The target was a DUF2513 domain-containing protein.

Target sequence: MKLQHDCVRDLLLTIEEELPLGKYFSTGSIHEKMQQYSKEDIFYTALKLLEAGYIDATEIKSIGLNDLKIKSLTYFGHLFLDNIRDDRIWVETKSAASKLSGVSLTVLAELASSYVKRKLGLV

Starting binder, a nanobody (VHH): DVQLVESGGGLVQPGGSLRLSCAASGRTSSTHIMGWFRQAPGKEREFIGAINPILKTKYYALSEYGRFTISRDNSKNTLYLQMNSLRPEDTAVYYCAARSGYSPRSPEKYDYWGQGTLVTVSS

Structure prediction before any mutation:
Amino acid sequence: MKLQHDCVRDLLLTIEEELPLGKYFSTGSIHEKMQQYSKEDIFYTALKLLEAGYIDATEIKSIGLNDLKIKSLTYFGHLFLDNIRDDRIWVETKSAASKLSGVSLTVLAELASSYVKRKLGLV
Amino acid sequence: DVQLVESGGGLVQPGGSLRLSCAASGRTSSTHIMGWFRQAPGKEREFIGAINPILKTKYYALSEYGRFTISRDNSKNTLYLQMNSLRPEDTAVYYCAARSGYSPRSPEKYDYWGQGTLVTVSS
């Protein structure tokens, strides 16, 4: 299963914008908001973001069903998202990343940060 | 500020087609997510589809899969909704809407709304 960078970004943005404090989303609830992705892609993406420490969630394991109870972005999730949230930065970041075979989330964030700094006149 | 004007509504027979237009004007209208919503009597506004003009991403509600196509003419700053295979259940007031931000599907997140155009699907 390949980690889709667009799904990573869209999931973080959806959590930030749509998930009220004290509530949670299941994979199904997220899928209703992100119908351009399959439930399997959303679950895989959320699981990797949980492992990376970018979201706070509880794994739910039951007979024939694995799911996540997604509660919030973490502090590091917010920092990561801030590097990639701007649509124009994201287009440039993906363009740069597409020149390589496989780019980690960490490298993606560093690419985005460099474009943000350039836009602000810092480099 | 964005100003939105819908047109193209009317009476159409079941199985027919209709194309709605939304002319957008005003500052920053070319960078806003633009979308179509509808509201049948006694129901809440329902997401149909949207376009992010920077990412060029199209979003659709699953319930309308394959029947409705959203497109945008950037030179005319006009959003279109092509509706095919219309059913009586599609009878509603159709609204064009625009927002800055990230999530395309939640009507409460949209800042600018047109006046709506009535579509009636009936024999």
């Amino acid at each position: 299963m390949k980690l889709q960078h667009d799904c990573v970004r869209d999931l973080l943005l959806t959590i930030e914008e749509e998930l009220p404090l004290g509530k949670y989303f299941s994979t199904g609830s997220i899928h209703e908001k992100m119908q351009q992705y399959s439930k399997e892609d959303i679950f895989y993406t959320a699981l990797k973001l949980l492992e990376a420490g970018y979201i706070d969630a509880t794994e739910i394991k039951s007979i024939g069903l694995n799911d996540l109870k997604i509660k919030s972005l973490t502090y590091f999730g917010h920092l990561f998202l801030d590097n990639i949230r701007d649509d124009r930065i994201w287009v440039e970041t993906k363009s740069a990343a597409s020149k390589l075979s496989g780019v980690s989330l960490t490298v993606l964030a560093e690419l985005a940060s460099s474009y943000v700094k350039r836009k602000l006149g810092l480099v | 500020d964005v100003q939105l004007v819908e047109s193209g509504g009317g009476l159409v027979q079941p199985g027919g087609s209709l194309r709605l237009s939304c002319a957008a004007s005003g500052r920053t209208s070319s960078t806003h997510i633009m979308g179509w919503f509808r509201q049948a009597p006694g129901k809440e506004r329902e997401f149909i589809g949207a376009i992010n003009p920077i990412l060029k991403t199209k979003y659709y509600a699953l319930s309308e899969y394959g029947r409705f196509t959203i497109s945008r003419d950037n030179s005319k700053n006009t959003l279109y909704l092509q509706m095919n295979s219309l059913r009586p259940e599609d009878t509603a007031v159709y609204y064009c809407a625009a927002r800055s931000g990230y999530s395309p599907r939640s009507p409460e997140k949209y800042d600018y709304w047109g006046q709506g155009t009535l579509v009636t699907v009936s024999s």

Every structure and binding effect described here was predicted by computation, not measured.

## Trial 1: R99N

The first swap replaced the binder's R99, in CDR3, with a shorter, neutral asparagine (numbering is sequential along each chain). The starting design served as the reference, meaning the best design so far, but its placement on the target was too uncertain to assign contacts. The predicted effect was negative. The variant could not be placed reliably either, and R99 stayed.

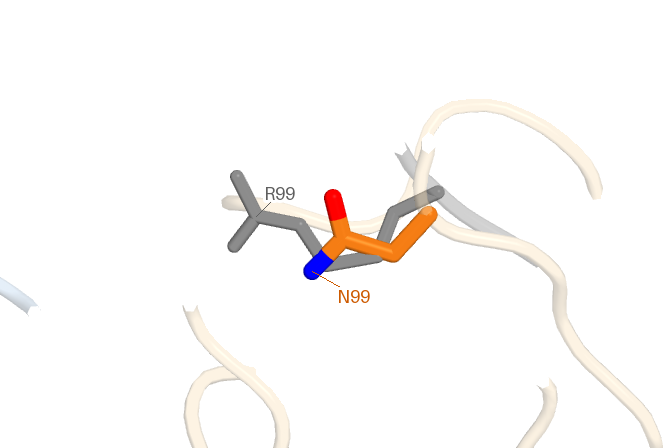
R99N, with the old binder laid onto the new pose and no target residue near enough to draw; close-ups show the old side chain in gray, the new in orange and target residues in blue. Only one of the repeated predictions is pictured each time, with dashes for its possible hydrogen bonds; the text follows the consensus of the predictions, so the two can differ.

## Trial 2: Y102V

In CDR3, Y102, whose partners were unknown, traded its aromatic ring for a small, branched valine. This had a negative predicted effect, and no dependable pose emerged to explain it.

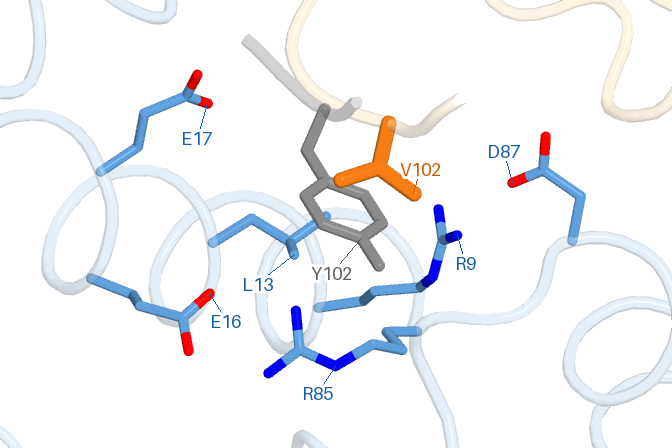
Y102V, with target residues including L13, E17 and R85.

## Trial 3: I54L

Leucine replaced I54 in CDR2, moving the branch point of a hydrophobic side chain with no established contacts. The predicted effect was negative. With the docking still unresolved, the cause remained open.

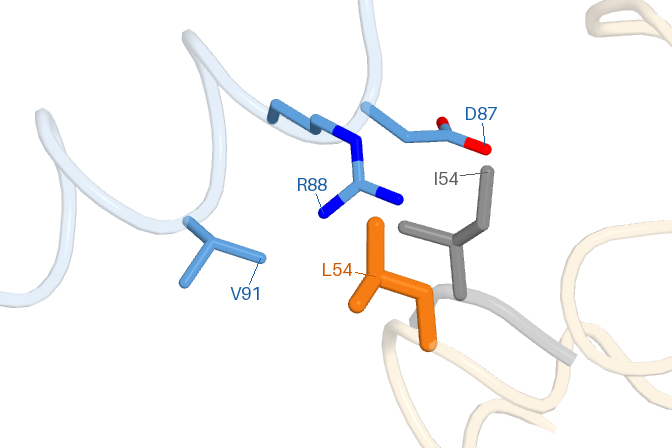
I54L beside target D87, R88 and V91.

## Trial 4: S103R

The small S103 of CDR3, also without known partners, became a long, cationic arginine. The swap came out negative in the prediction and yielded no trustworthy interface.

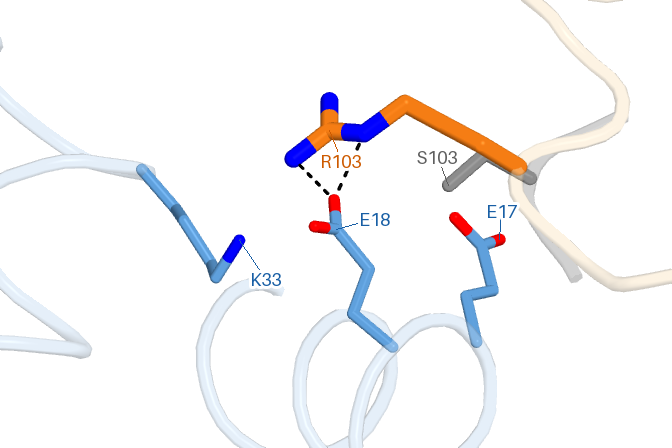
S103R with target E17, E18 and K33, the old binder overlaid on the new pose.

## Trial 5: L55F

An aromatic phenylalanine took the place of L55 in CDR2, where the target surroundings were undetermined. Again the predicted effect was negative, and the model was too uncertain to show what the ring met.

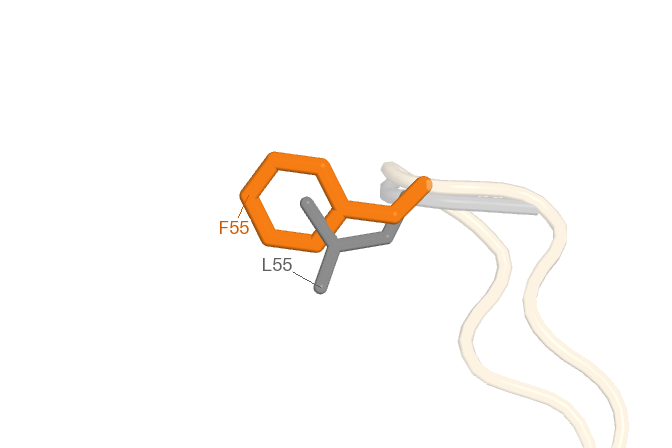
L55F, with the old binder overlaid on the new pose and no target residue within drawing range.

## Trial 6: Y102N

The binder's Y102 was exchanged for asparagine, a compact polar amide. As with valine, a negative effect was predicted, with no reliable contacts before or after.

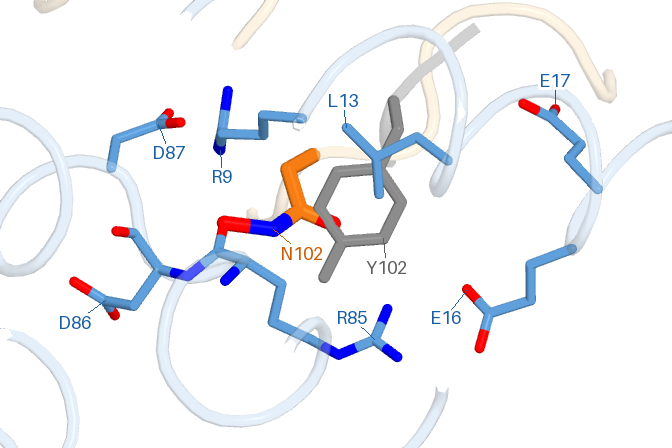
Y102N, with target residues including L13, E17, R85 and D87.

## Trial 7: N52Q

This swap kept the amide of N52, in CDR2, and extended its reach by one methylene. Its predicted effect was negative. Neither amide could be assigned a partner.

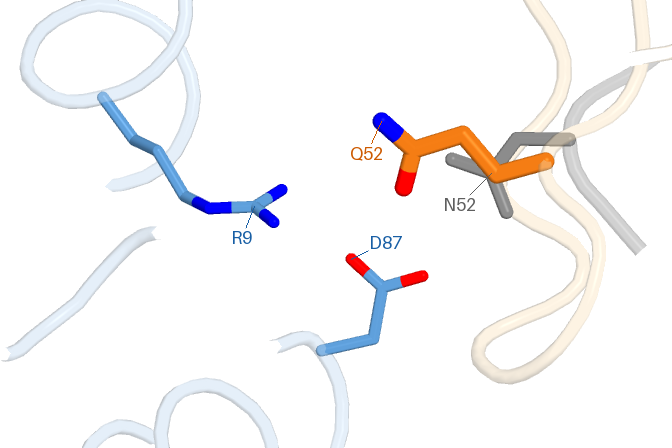
N52Q near target R9 and D87.

## Trial 8: S106E

Glutamate brought length and an acidic group to the site of S106 in CDR3, whose contacts were undefined. The prediction was negative, and the binder's position remained in doubt.

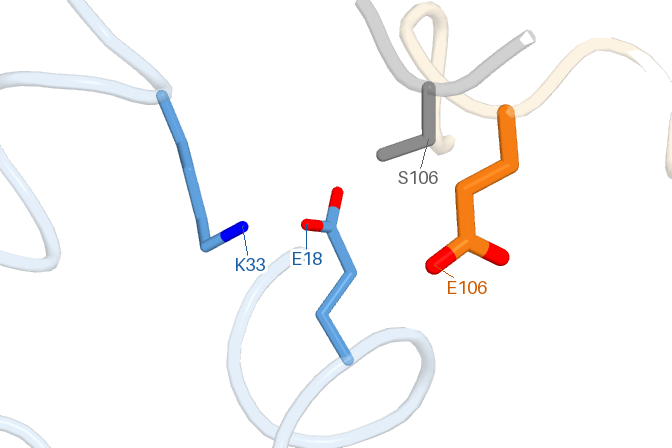
S106E beside target E18 and K33.

## Trial 9: R105D

Aspartate reversed the charge of R105, another CDR3 residue without assigned neighbours. The predicted effect was negative, for reasons the unsettled model could not reveal. The starting design was still the reference.

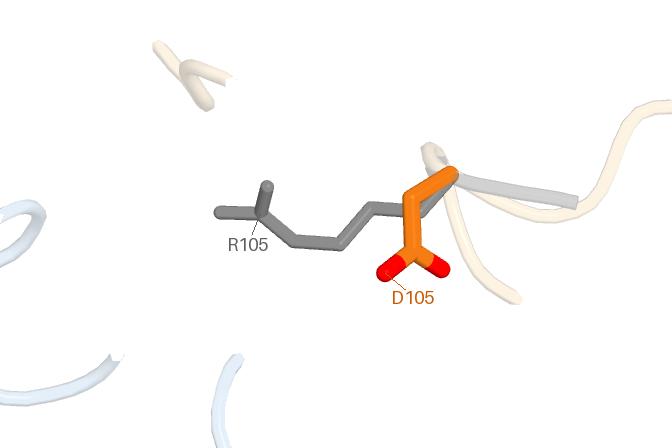
R105D, with the old binder superposed on the new pose and no target residue close enough to show.

## Trial 10: Y102H

Histidine replaced the binder's Y102, substituting a smaller, nitrogen-containing ring for a phenol with no known contacts. The predicted effect was positive, and this variant became the reference.

The binder now had a credible pose, with H102 resting against target L13 and its backbone hydrogen-bonded to target E17. Small size alone was an unlikely explanation, since valine and asparagine had both fared worse than tyrosine. Histidine may have suited this mixed hydrophobic and charged patch by being at once compact, aromatic and polar.

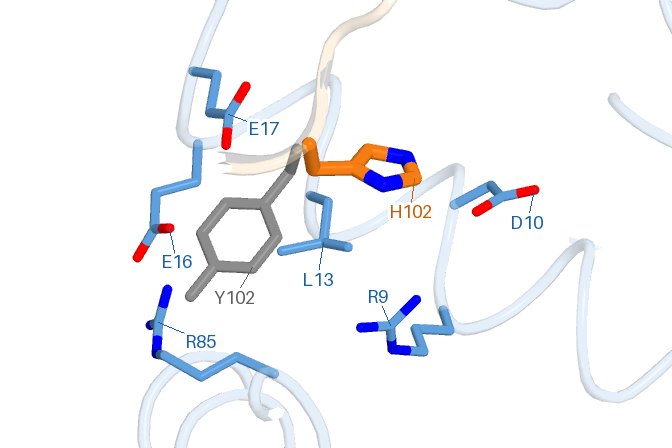
Y102H among target R9, D10, L13, E16, E17 and R85.

## Trial 11: I54Q

In the new reference, the binder's I54 lay against target D87 and R88. Swapping it for polar glutamine had a strongly negative predicted effect.

The binder lost its well-defined placement. Charged residues also present carbon surface, and isoleucine probably fitted that surface better than a flexible amide did.

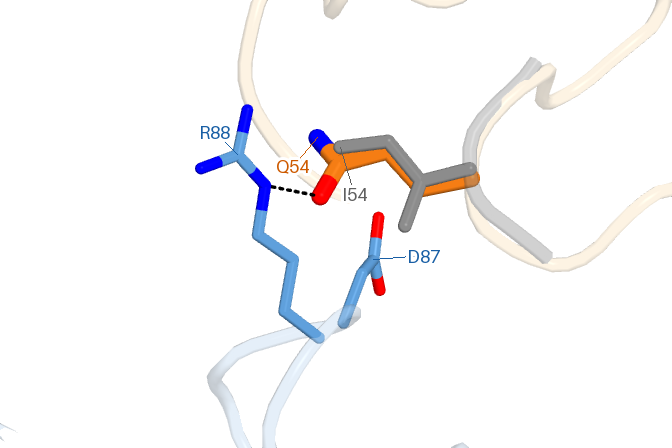
I54Q with target D87 and R88.

## Trial 12: I54L

Leucine was tried again at binder position 54, now with H102 present and isoleucine touching target D87 and R88. The predicted effect was large and negative.

The pose again became unreliable. Because leucine matches isoleucine in size and is similarly hydrophobic, the loss suggested a need for shape, perhaps the branch next to the backbone. I54 was retained.

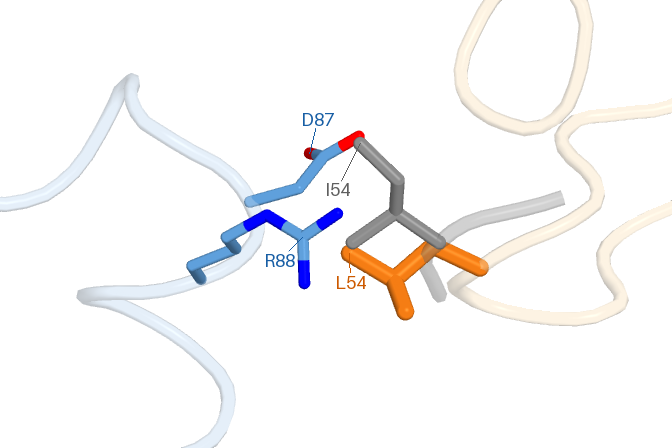
I54L next to target D87 and R88.

## Trial 13: S106T

The binder's S106, hydrogen-bonded to target E18, gained a methyl group by becoming threonine. A positive effect was predicted, and T106 joined H102 in the reference.

T106 kept the hydrogen bond and also nestled against E18. Elsewhere, a close approach between binder E108 and target E18 disappeared. Added packing and less repulsion between these two acids could both have contributed. The acidic neighbour might also explain the earlier setback with S106E, although that variant had no dependable pose.

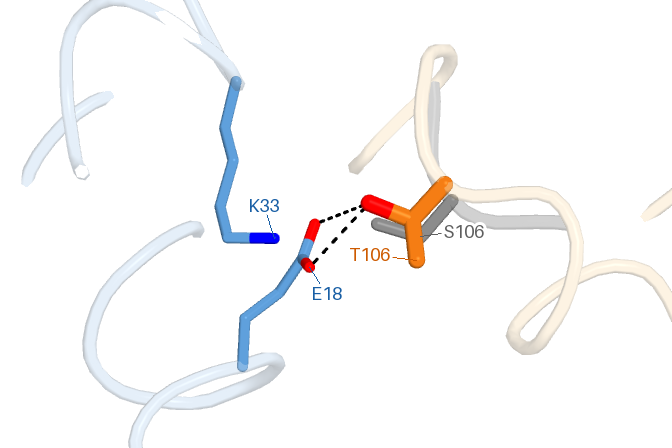
S106T beside target E18 and K33.

## Trial 14: R105G

The binder's R105 lay along target K33 and Q35 and formed hydrogen bonds to Q35 and Q36. Glycine removed the whole side chain, and the predicted effect was strongly negative.

G105 only grazed K33, and binder H102 and S103 lost their backbone hydrogen bonds to target E17. New contacts did not compensate: binder L55 met target W90, while framework L62 shifted its packing from target Q35 to Q36 and formed a hydrogen bond with Q35, backbone to backbone. The arginine, which was kept, appeared to hold the neighbouring stretch of CDR3 in place, and glycine's flexibility may have compounded its loss.

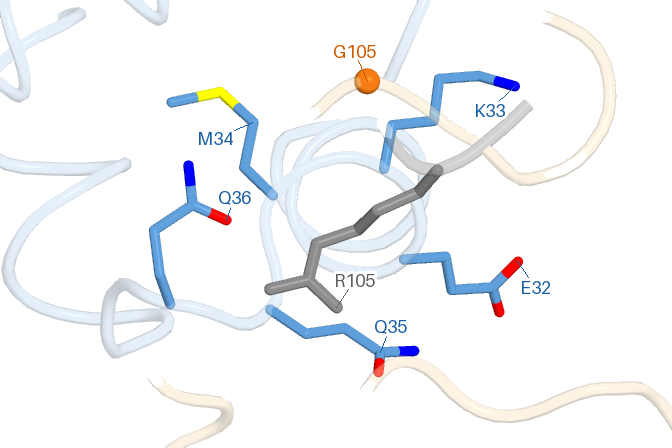
R105G with the target stretch from E32 to Q36.

## Trial 15: Y59R

Y59 in CDR2, which leaned on target Q36, was changed to arginine. The effect was predicted to be negative, so the reference stood.

R59 preserved the contact with Q36 and added a salt bridge to target D10, so the contacts alone did not explain the result. Possibly the ion pair failed to repay the cost of desolvating and ordering a flexible side chain in place of a rigid ring.

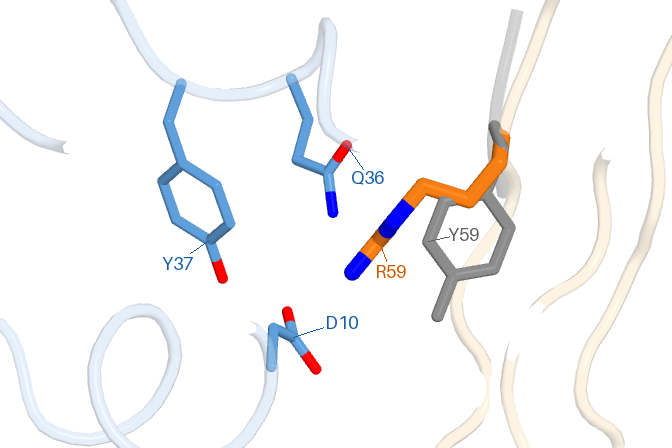
Y59R with target D10, Q36 and Y37.

## Trial 16: I54E

Glutamate replaced the binder's I54 where it met target D87 and R88. The prediction showed a large negative effect.

No reliable pose survived. A carboxylate could in principle pair with R88, but it could also be repelled by D87. Since glutamine and leucine had been very damaging too, the simplest inference was that all three lacked isoleucine's fit. The reference kept I54.

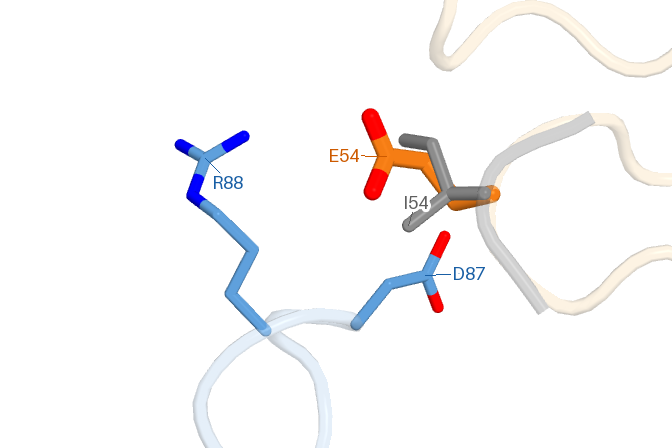
I54E near target D87 and R88.

## Trial 17: S103T

The binder's S103 touched target E18 and hydrogen-bonded to E17 and E18, with its backbone also bonding to E17. It was swapped for threonine. The predicted effect was positive, and the swap was carried forward.

T103 preserved those bonds and extended its packing to target T14 and E17. Next door, binder H102 gave up a hydrogen bond to target D87, gained one to E17, and settled against E17 and R85. As at position 106, a methyl group probably improved the fit while the hydroxyl kept its partners. Arginine, tried here in the starting design, had been much bulkier and lacked that hydroxyl.

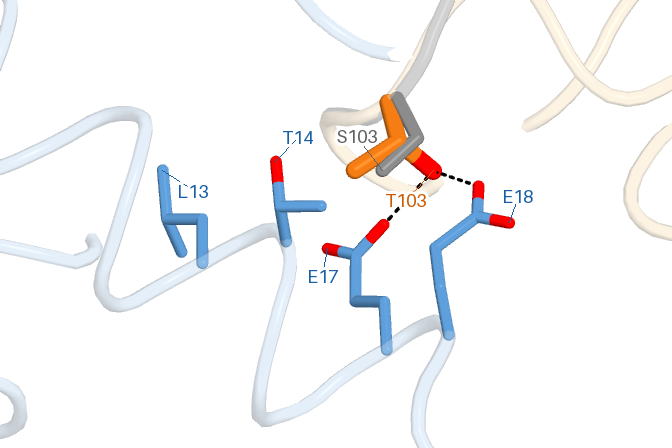
S103T with target L13, T14, E17 and E18.

## The resulting design

The best design combined Y102H/S103T/S106T, all in CDR3. Relative to the start, the predicted effect was strongly positive, and the interface was modelled with confidence.

Final sequence: DVQLVESGGGLVQPGGSLRLSCAASGRTSSTHIMGWFRQAPGKEREFIGAINPILKTKYYALSEYGRFTISRDNSKNTLYLQMNSLRPEDTAVYYCAARSGHTPRTPEKYDYWGQGTLVTVSS

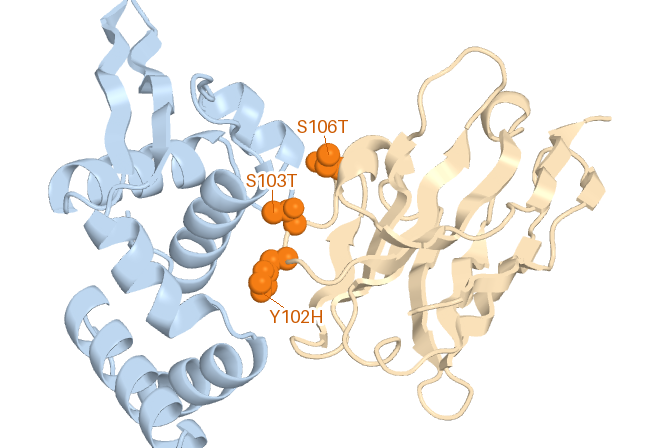
The final complex, with the target in pale blue, the binder in pale orange and the side chains changed by Y102H/S103T/S106T as orange spheres.

The predictions favored compact polar side chains facing the target's helical E17 and E18. On the binder, that meant histidine at 102, which also reached target L13 and R85, and threonines at 103 and 106, which combined hydrogen bonding with packing. Basic residues flanked them: R99 formed a salt bridge with target E17, and K109 bonded to the E17 backbone and touched E18.

To one side, the target loop at Q35 and Q36 was engaged by the binder's long, hydrogen-bonding R105, aromatic Y59 and framework L62. To the other, target D87 was met by the short amide of N52 and by hydrophobic I54 and L55, with isoleucine preferred at 54 over every alternative tried.

The predictions argued against reshaping I54 or making it polar, removing or reversing the charge of R105, and trading Y59 for a salt-bridging arginine. Once a pose was established, they favored small additions that increased packing while preserving the swapped residue's hydrogen bonds.